# Designing a minibinder for a Chlorobaculum nucleotidyltransferase family protein

The target is a nucleotidyltransferase family protein from Chlorobaculum.

Target sequence: MEIPLDMLRTICKECSVRKLSIVGSIARGDEGPESDVDLLVEFKRQGSPLRQYMETKKRFEKLFHRKVDLIERSAMRNKRFEASVLQDEKVIYEA

Starting binder sequence: SKELLKDIKDALKFVAKVLPGKDGKKIKKDAEKIKGSPLEIVEFVVKKMAESIKKAEKNKKEFISNEARSLFGAFELQLEVLKKEEKEKKKKN

Backbone model:
Amino acid sequence: MEIPLDMLRTICKECSVRKLSIVGSIARGDEGPESDVDLLVEFKRQGSPLRQYMETKKRFEKLFHRKVDLIERSAMRNKRFEASVLQDEKVIYEA
Amino acid sequence: SKELLKDIKDALKFVAKVLPGKDGKKIKKDAEKIKGSPLEIVEFVVKKMAESIKKAEKNKKEFISNEARSLFGAFELQLEVLKKEEKEKKKKN
Repeated sequence: MEIPLDMLRTICKECSVRKLSIVGSIARGDEGPESDVDLLVEFKRQGSPLRQYMETKKRFEKLFHRKVDLIERSAMRNKRFEASVLQDEKVIYEA
Repeated sequence: SKELLKDIKDALKFVAKVLPGKDGKKIKKDAEKIKGSPLEIVEFVVKKMAESIKKAEKNKKEFISNEARSLFGAFELQLEVLKKEEKEKKKKN
């Protein structure tokens, strides 16, 4: 899958993303043509957290033309981790 | 504010989709009936999502997606913001 990095960086800046990674099947290279995009995100705190999450998800869905599973890194840290998620992470943006 | 209520409404559609069984749809329906502040609505949603997540974690046949946990986290942070704002209002004479 080809990633439009310039537009991705613009979204990250506008949505106050500190770090963004691809995880899951796309990170492993075993996705199908219609696979969801799994993104692992760390936000900088800004404004309404609920708006930030929903707007970021919507903008990435528009960018990738697919469903995006937007996963906050903090939501995974204190729960059971999916080992493949952490093992396969590919960092694609870091502020 | 008017924008926050819209954000909550949009997010409730997502709550209905990400929780197992009928929990998400029930939370959305009940939250929509609350005639109160954004604080009251978000507090209710956080409480009910937490209960649903705990139930699913005890039930090996149900999984809580990372999406559901992330949406829950966003609601929790929003509740923190709203509580801080309410506390600051009460401290002013």

Every structure and change in binding described here is predicted, not measured.

## Binder helix 4 and the target surface beneath it

Step 1. What does L77V, in binder helix 4, do to the interaction with the target?

Result: It is predicted to loosen the interaction greatly. The starting design remains the reference, meaning the best design so far, on which each step builds. Valine still touches target P49, but binder A11 and A74 both lose target L50, suggesting that the shorter, branched side chain disturbs how the binder sits.

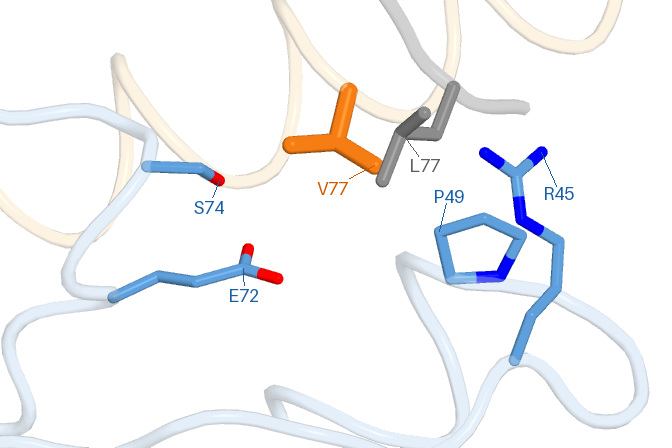
L77V near target R45, P49 and E72, with the old side chain gray, the new one orange and target residues blue. These views use one predicted model apiece and draw its polar contacts as dashes; a bond that most other predictions lack is treated as absent in the text.

Step 2. Which binds more strongly, the reference or a variant with E67R+A74Y in helix 4?

Result: The reference is predicted to bind more strongly. Binder R67 trades a salt bridge with target K57 for one with D36, while binder Y74 leaves target L50 and reaches F43 and E72. The binder shifts, and its A11 loses target L50 and M54. The bulky tyrosine may be responsible, but neither replacement is tested alone.

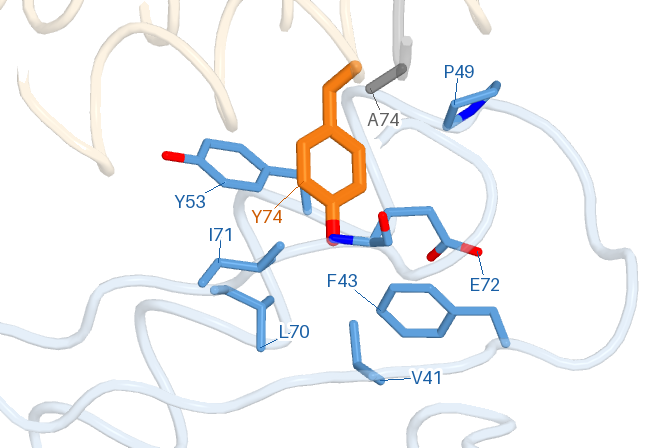
A74Y among target F43, Y53 and E72.

Step 3. Weaker or stronger: the binder with L77M?

Result: Weaker, by prediction. Methionine keeps target P49 and adds E72, but binder S70 moves its hydrogen bond from the backbone of target E72 to that of L70, and binder E3 loses target R51. Since valine also fares poorly, leucine's shape seems to matter beyond its hydrophobicity.

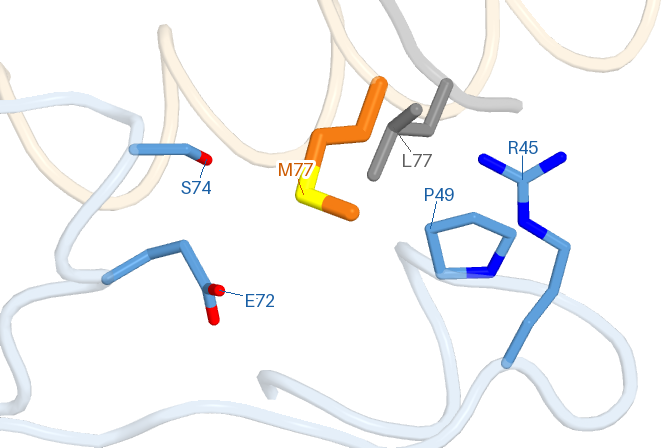
L77M beside target P49 and E72.

Step 4. Does S70Y, in helix 4, bring about stronger binding than the reference shows?

Result: No; computed binding roughly matches the reference, so serine stays. The ring spreads over target Y53, D69, L70, I71 and F81, but gives up serine's hydrogen bond to the target E72 backbone. The added packing may simply offset what is lost.

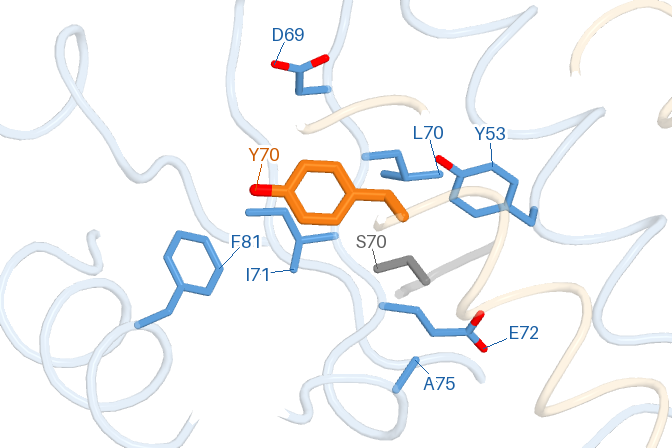
S70Y with target Y53, I71, E72 and F81.

Step 5. With N66E, in helix 4, does the binder become less sticky toward the target?

Result: No, it is predicted to become stickier, and this variant becomes the reference. Asparagine rests only against target I71. Glutamate keeps that contact, reaches target M76, N78 and F81, and hydrogen bonds to the backbone of R77 and N78. Its extra length probably brings the carboxylate, a good acceptor for backbone NH groups, within range of this target loop.

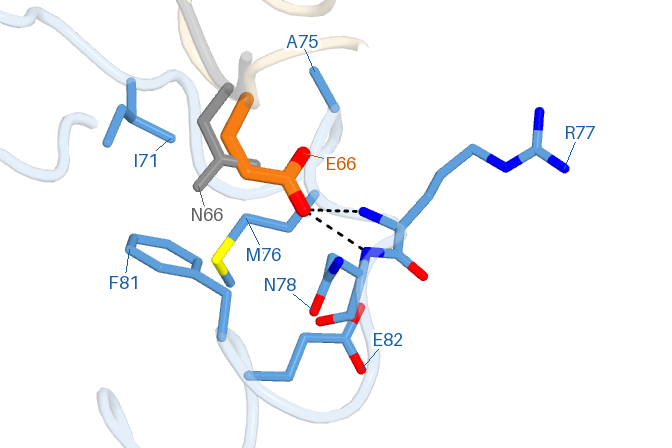
N66E beside target I71, M76, R77, N78 and F81.

Step 6. What does R69Y+Q78E, both in helix 4, do to the interaction?

Result: It tightens the modelled interaction, and both replacements join N66E in the reference. Binder Y69 lies against target R77 as arginine does, but without pairing two positive charges. Binder E78 keeps glutamine's hydrogen bonds to target S48 and the L50 backbone, at the start of a target helix, where negative charge is generally welcome. Either effect could help, and this step cannot separate them.

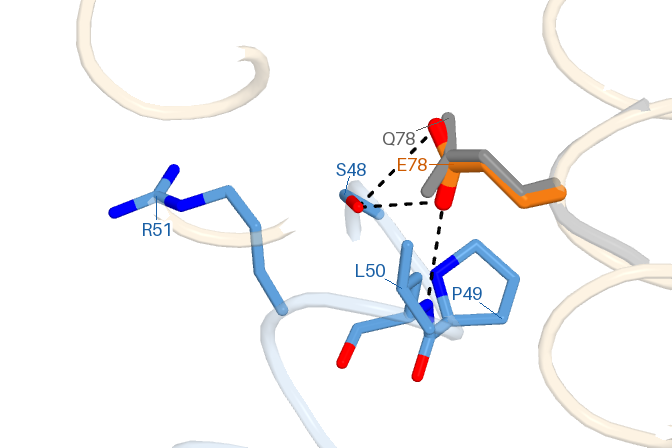
Q78E near target S48, P49, L50 and R51.

## The two-helix face and its rim

Step 7. Which binds more strongly, the reference or L4W+D10V+Y69W+L71P, which alters helices 1 and 4?

Result: The reference, by a wide predicted margin. Binder V10 loses aspartate's salt bridge to target K58, binder W4 only grazes target R51, and binder W69 stays on target R77. Binder P71 still meets target Y53, but proline lacks the backbone NH that a helix relies on. That makes it a plausible, unproven cause.

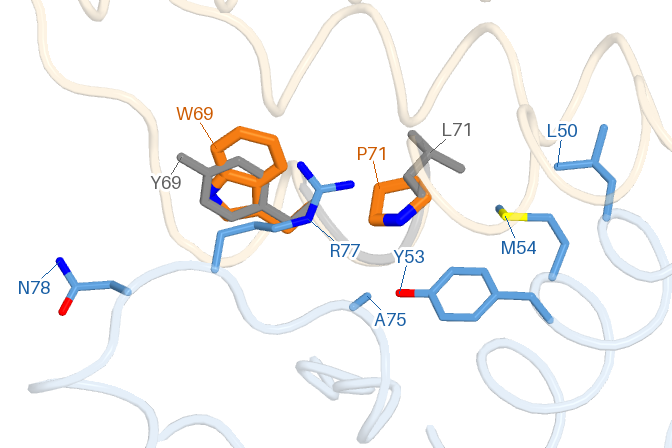
Y69W and L71P with target Y53 and R77.

Step 8. Weaker or stronger: the binder with E88A, far along helix 4?

Result: Neither; predicted binding is about the same, and the replacement is not kept. Neither side chain makes lasting contact with the target, which probably explains the indifference.

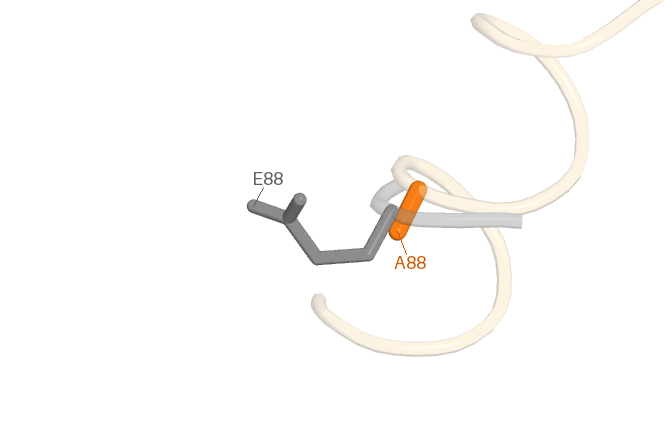
E88A, with no target residue near enough to draw.

Step 9. Does A11G+Y69F, in helices 1 and 4, bring about stronger binding?

Result: No; expected binding is level with the reference, which stays. Binder A11 nestles against target L50 and M54, whereas glycine only brushes M54. Binder F69 keeps target R77 and adds A75. The tyrosine hydroxyl looks dispensable, although a gain at one position could mask a loss at the other.

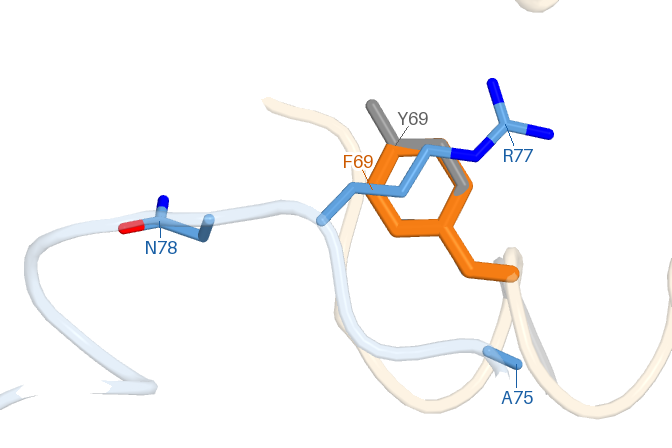
Y69F beside target A75, R77 and N78.

Step 10. With S70R, does the binder become less sticky?

Result: Yes, far less sticky in the prediction. Arginine forms a salt bridge with target D69 but drops the hydrogen bond to the E72 backbone. The binder shifts, bringing its E66 near the like-charged target D69, and its E3 and D10 lose packing against target R51 and K58. Tyrosine is also large and loses the same hydrogen bond without penalty, so the new charge and the shift are likelier causes.

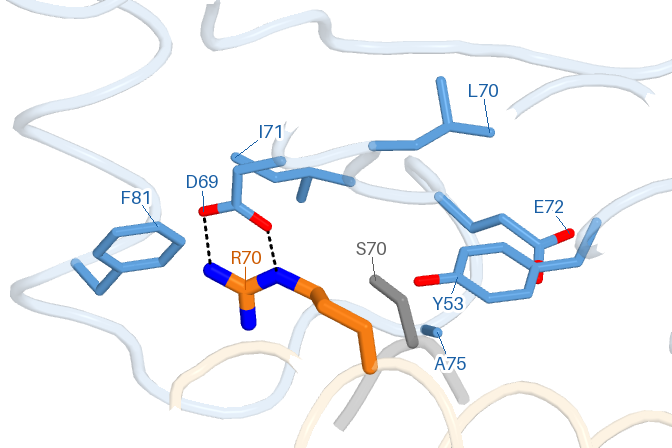
S70R among target Y53, D69, I71 and E72.

Step 11. What does I8L+E66Q+E67S+S70A, spanning helices 1 and 4, do to the interaction?

Result: It loosens the computed interaction sharply. Binder Q66 keeps target I71 and F81 but loses the hydrogen bonds to the R77 and N78 backbone. Binder S67 exchanges salt bridges with target K57 and K67 for a hydrogen bond to D69, and binder A70 cannot bond to the target E72 backbone. Closer packing of binder L8 on target L50 apparently cannot repay these combined polar losses.

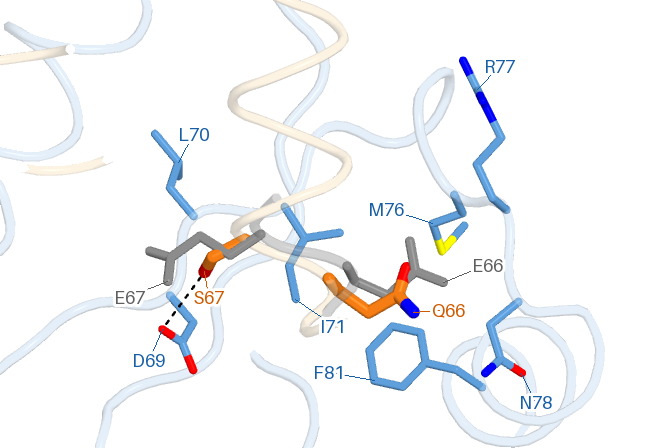
E66Q and E67S near target D69, I71, R77 and N78.

Step 12. Which binds more strongly, the reference or the variant with F72L in helix 4?

Result: Neither; their predicted binding looks equivalent, and phenylalanine stays. Both side chains merely skim target R77, so this position seems peripheral.

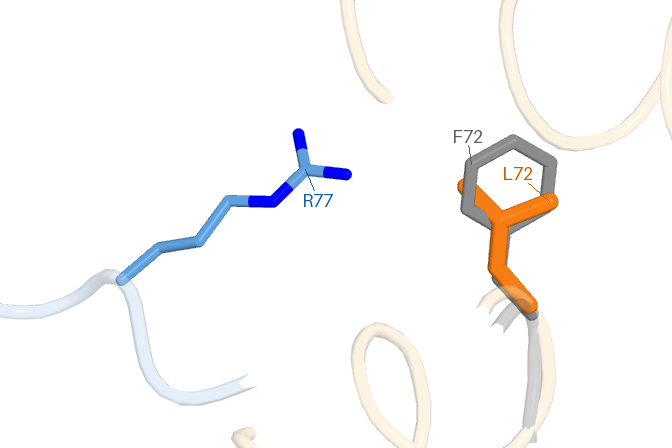
F72L near target R77.

Step 13. Weaker or stronger: the binder with A74D?

Result: Weaker, as modelled. Alanine fits against target L50 and Y53. Aspartate gains a salt bridge to target R45 and touches P49, but leaves L50 and sits near the negative E72. Repulsion and the cost of burying a charge in a largely hydrophobic spot probably outweigh the new salt bridge.

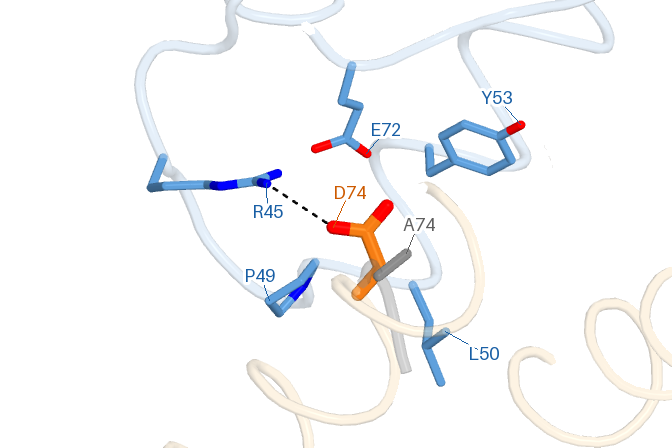
A74D among target R45, L50, Y53 and E72.

Step 14. Does E3V+E66L+A74Y+E78Y, in helices 1 and 4, bring about stronger binding?

Result: No, predicted binding weakens greatly. Binder V3 loses the salt bridge to target R51. Binder L66 touches target I71, F81 and V85 but cannot hydrogen bond to the nearby loop, and binder Y78 loses the bond to target S48. Binder Y74 adds contacts with target P49 and E72. Greasier, larger side chains seem a poor exchange for these polar links, though no single replacement can be blamed.

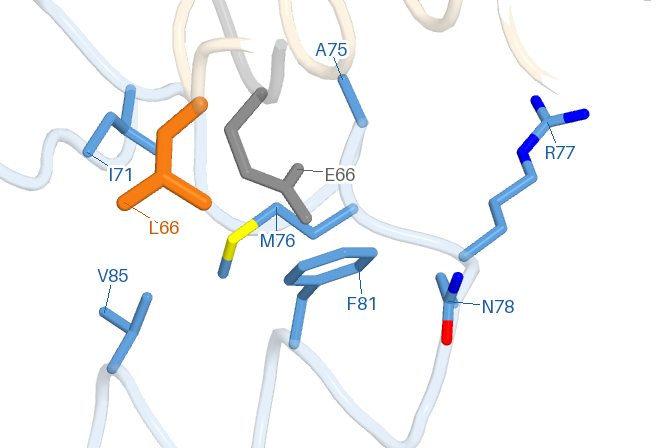
E66L beside target I71, N78, F81 and V85.

## Binder position 14 and the target's charged patch

Step 15. With F14I+S65T+L71V+E78Q, covering helix 1, a loop and helix 4, does the binder become less sticky?

Result: No, it is predicted to be about equally sticky, and the reference is unchanged. Binder I14 keeps target K57 and adds M54, binder T65 just reaches target N78, and binder V71 still meets target Y53. Binder Q78 makes the same hydrogen bonds as glutamate, hinting that those bonds matter more than the charge.

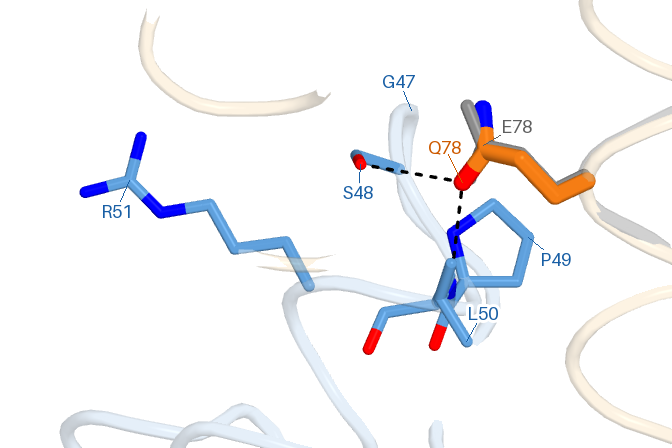
E78Q near target S48, P49 and L50.

Step 16. What does D7E+D10E+F14E+Y69R, mostly in helix 1, do to the interaction?

Result: Nothing notable; the modelled interaction holds, and the reference stays. Binder E7 bridges to target K58 instead of R51, binder E10 loses target K58, and binder E14 gains a salt bridge to target K57. Binder R69 still lies against target R77. The charge pairs seem to be reshuffled without net benefit.

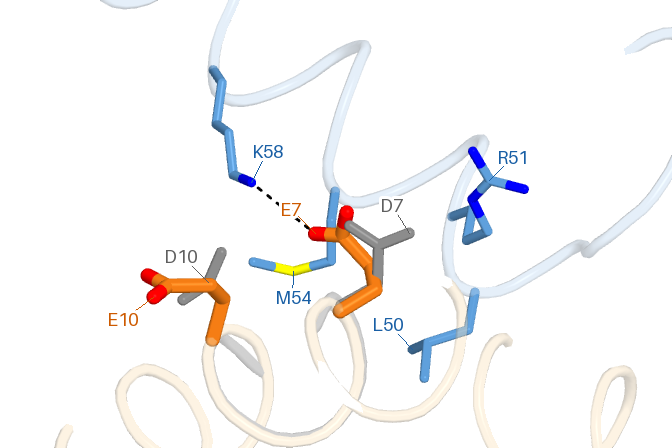
D7E and D10E with target R51, M54 and K58.

Step 17. Which binds more strongly, the reference or F14L+P38L+I64V+E67V, spread over helices 1, 3 and 4 and a loop?

Result: The variant appears stronger in the prediction and becomes the reference. Binder L14 keeps target K57, while binder positions 38 and 64 have no lasting target contact before or after. Binder V67 still rests on target D69, giving up salt bridges to target K57 and K67 but no longer placing one acid beside another.

That relief may help, as might changes within the binder. However, arginine and serine at binder position 67 also remove the repulsion, in combinations predicted to bind more weakly, so the contacts do not settle the cause.

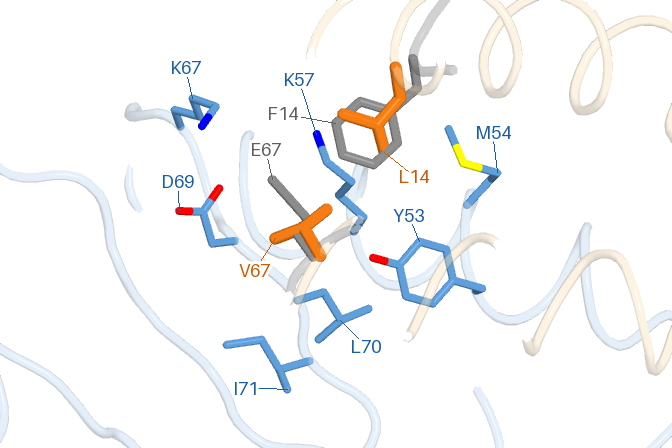
E67V and F14L near target K57, K67 and D69.

## The whole interface

The best design carries F14L+P38L+I64V+N66E+E67V+R69Y+Q78E. It is predicted to bind far more strongly than the starting design, and its interface is modelled with confidence.

Final binder sequence: SKELLKDIKDALKLVAKVLPGKDGKKIKKDAEKIKGSLLEIVEFVVKKMAESIKKAEKNKKEFVSEVAYSLFGAFELELEVLKKEEKEKKKKN

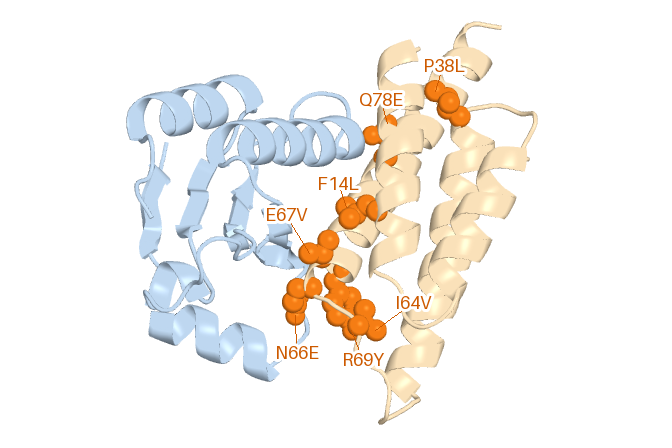
The final complex, with the target pale blue, the binder pale orange and side chains that differ from the start as orange spheres.

What does this target want from a binder?

The predictions favor a closely fitting hydrophobic center. Binder A11, L71, A74 and F75 cover target L50, Y53 and M54, while binder L77 and V81 cover target P49. Leucine is preferred to valine or methionine at binder position 77, and alanine to aspartate at 74.

Around that center, they favor hydrogen bonds to the target's backbone. Glutamate at binder position 66, reaching target R77 and N78, is the only gain traced to a single replacement. Binder S70 bonds to target E72, though tyrosine is tolerated in its place. Glutamate or glutamine at binder position 78 engages target S48 and L50.

At the edges, binder D7 and D10 pair with target R51 and K58, in an arrangement that seems adaptable. The best design also places binder Y69 against target R77 and the uncharged binder V67 against target D69, each supported only in combination. Binder positions 72 and 88 appear indifferent to the replacements tried.

The predictions disfavor arginine at binder position 70 and aspartate at 74, even though each makes a new salt bridge. Less certainly, they argue against proline within helix 4, tyrosine at 74, and giving up the hydrogen bonds of binder E66. A new contact seems worthwhile only when the surrounding fit survives it.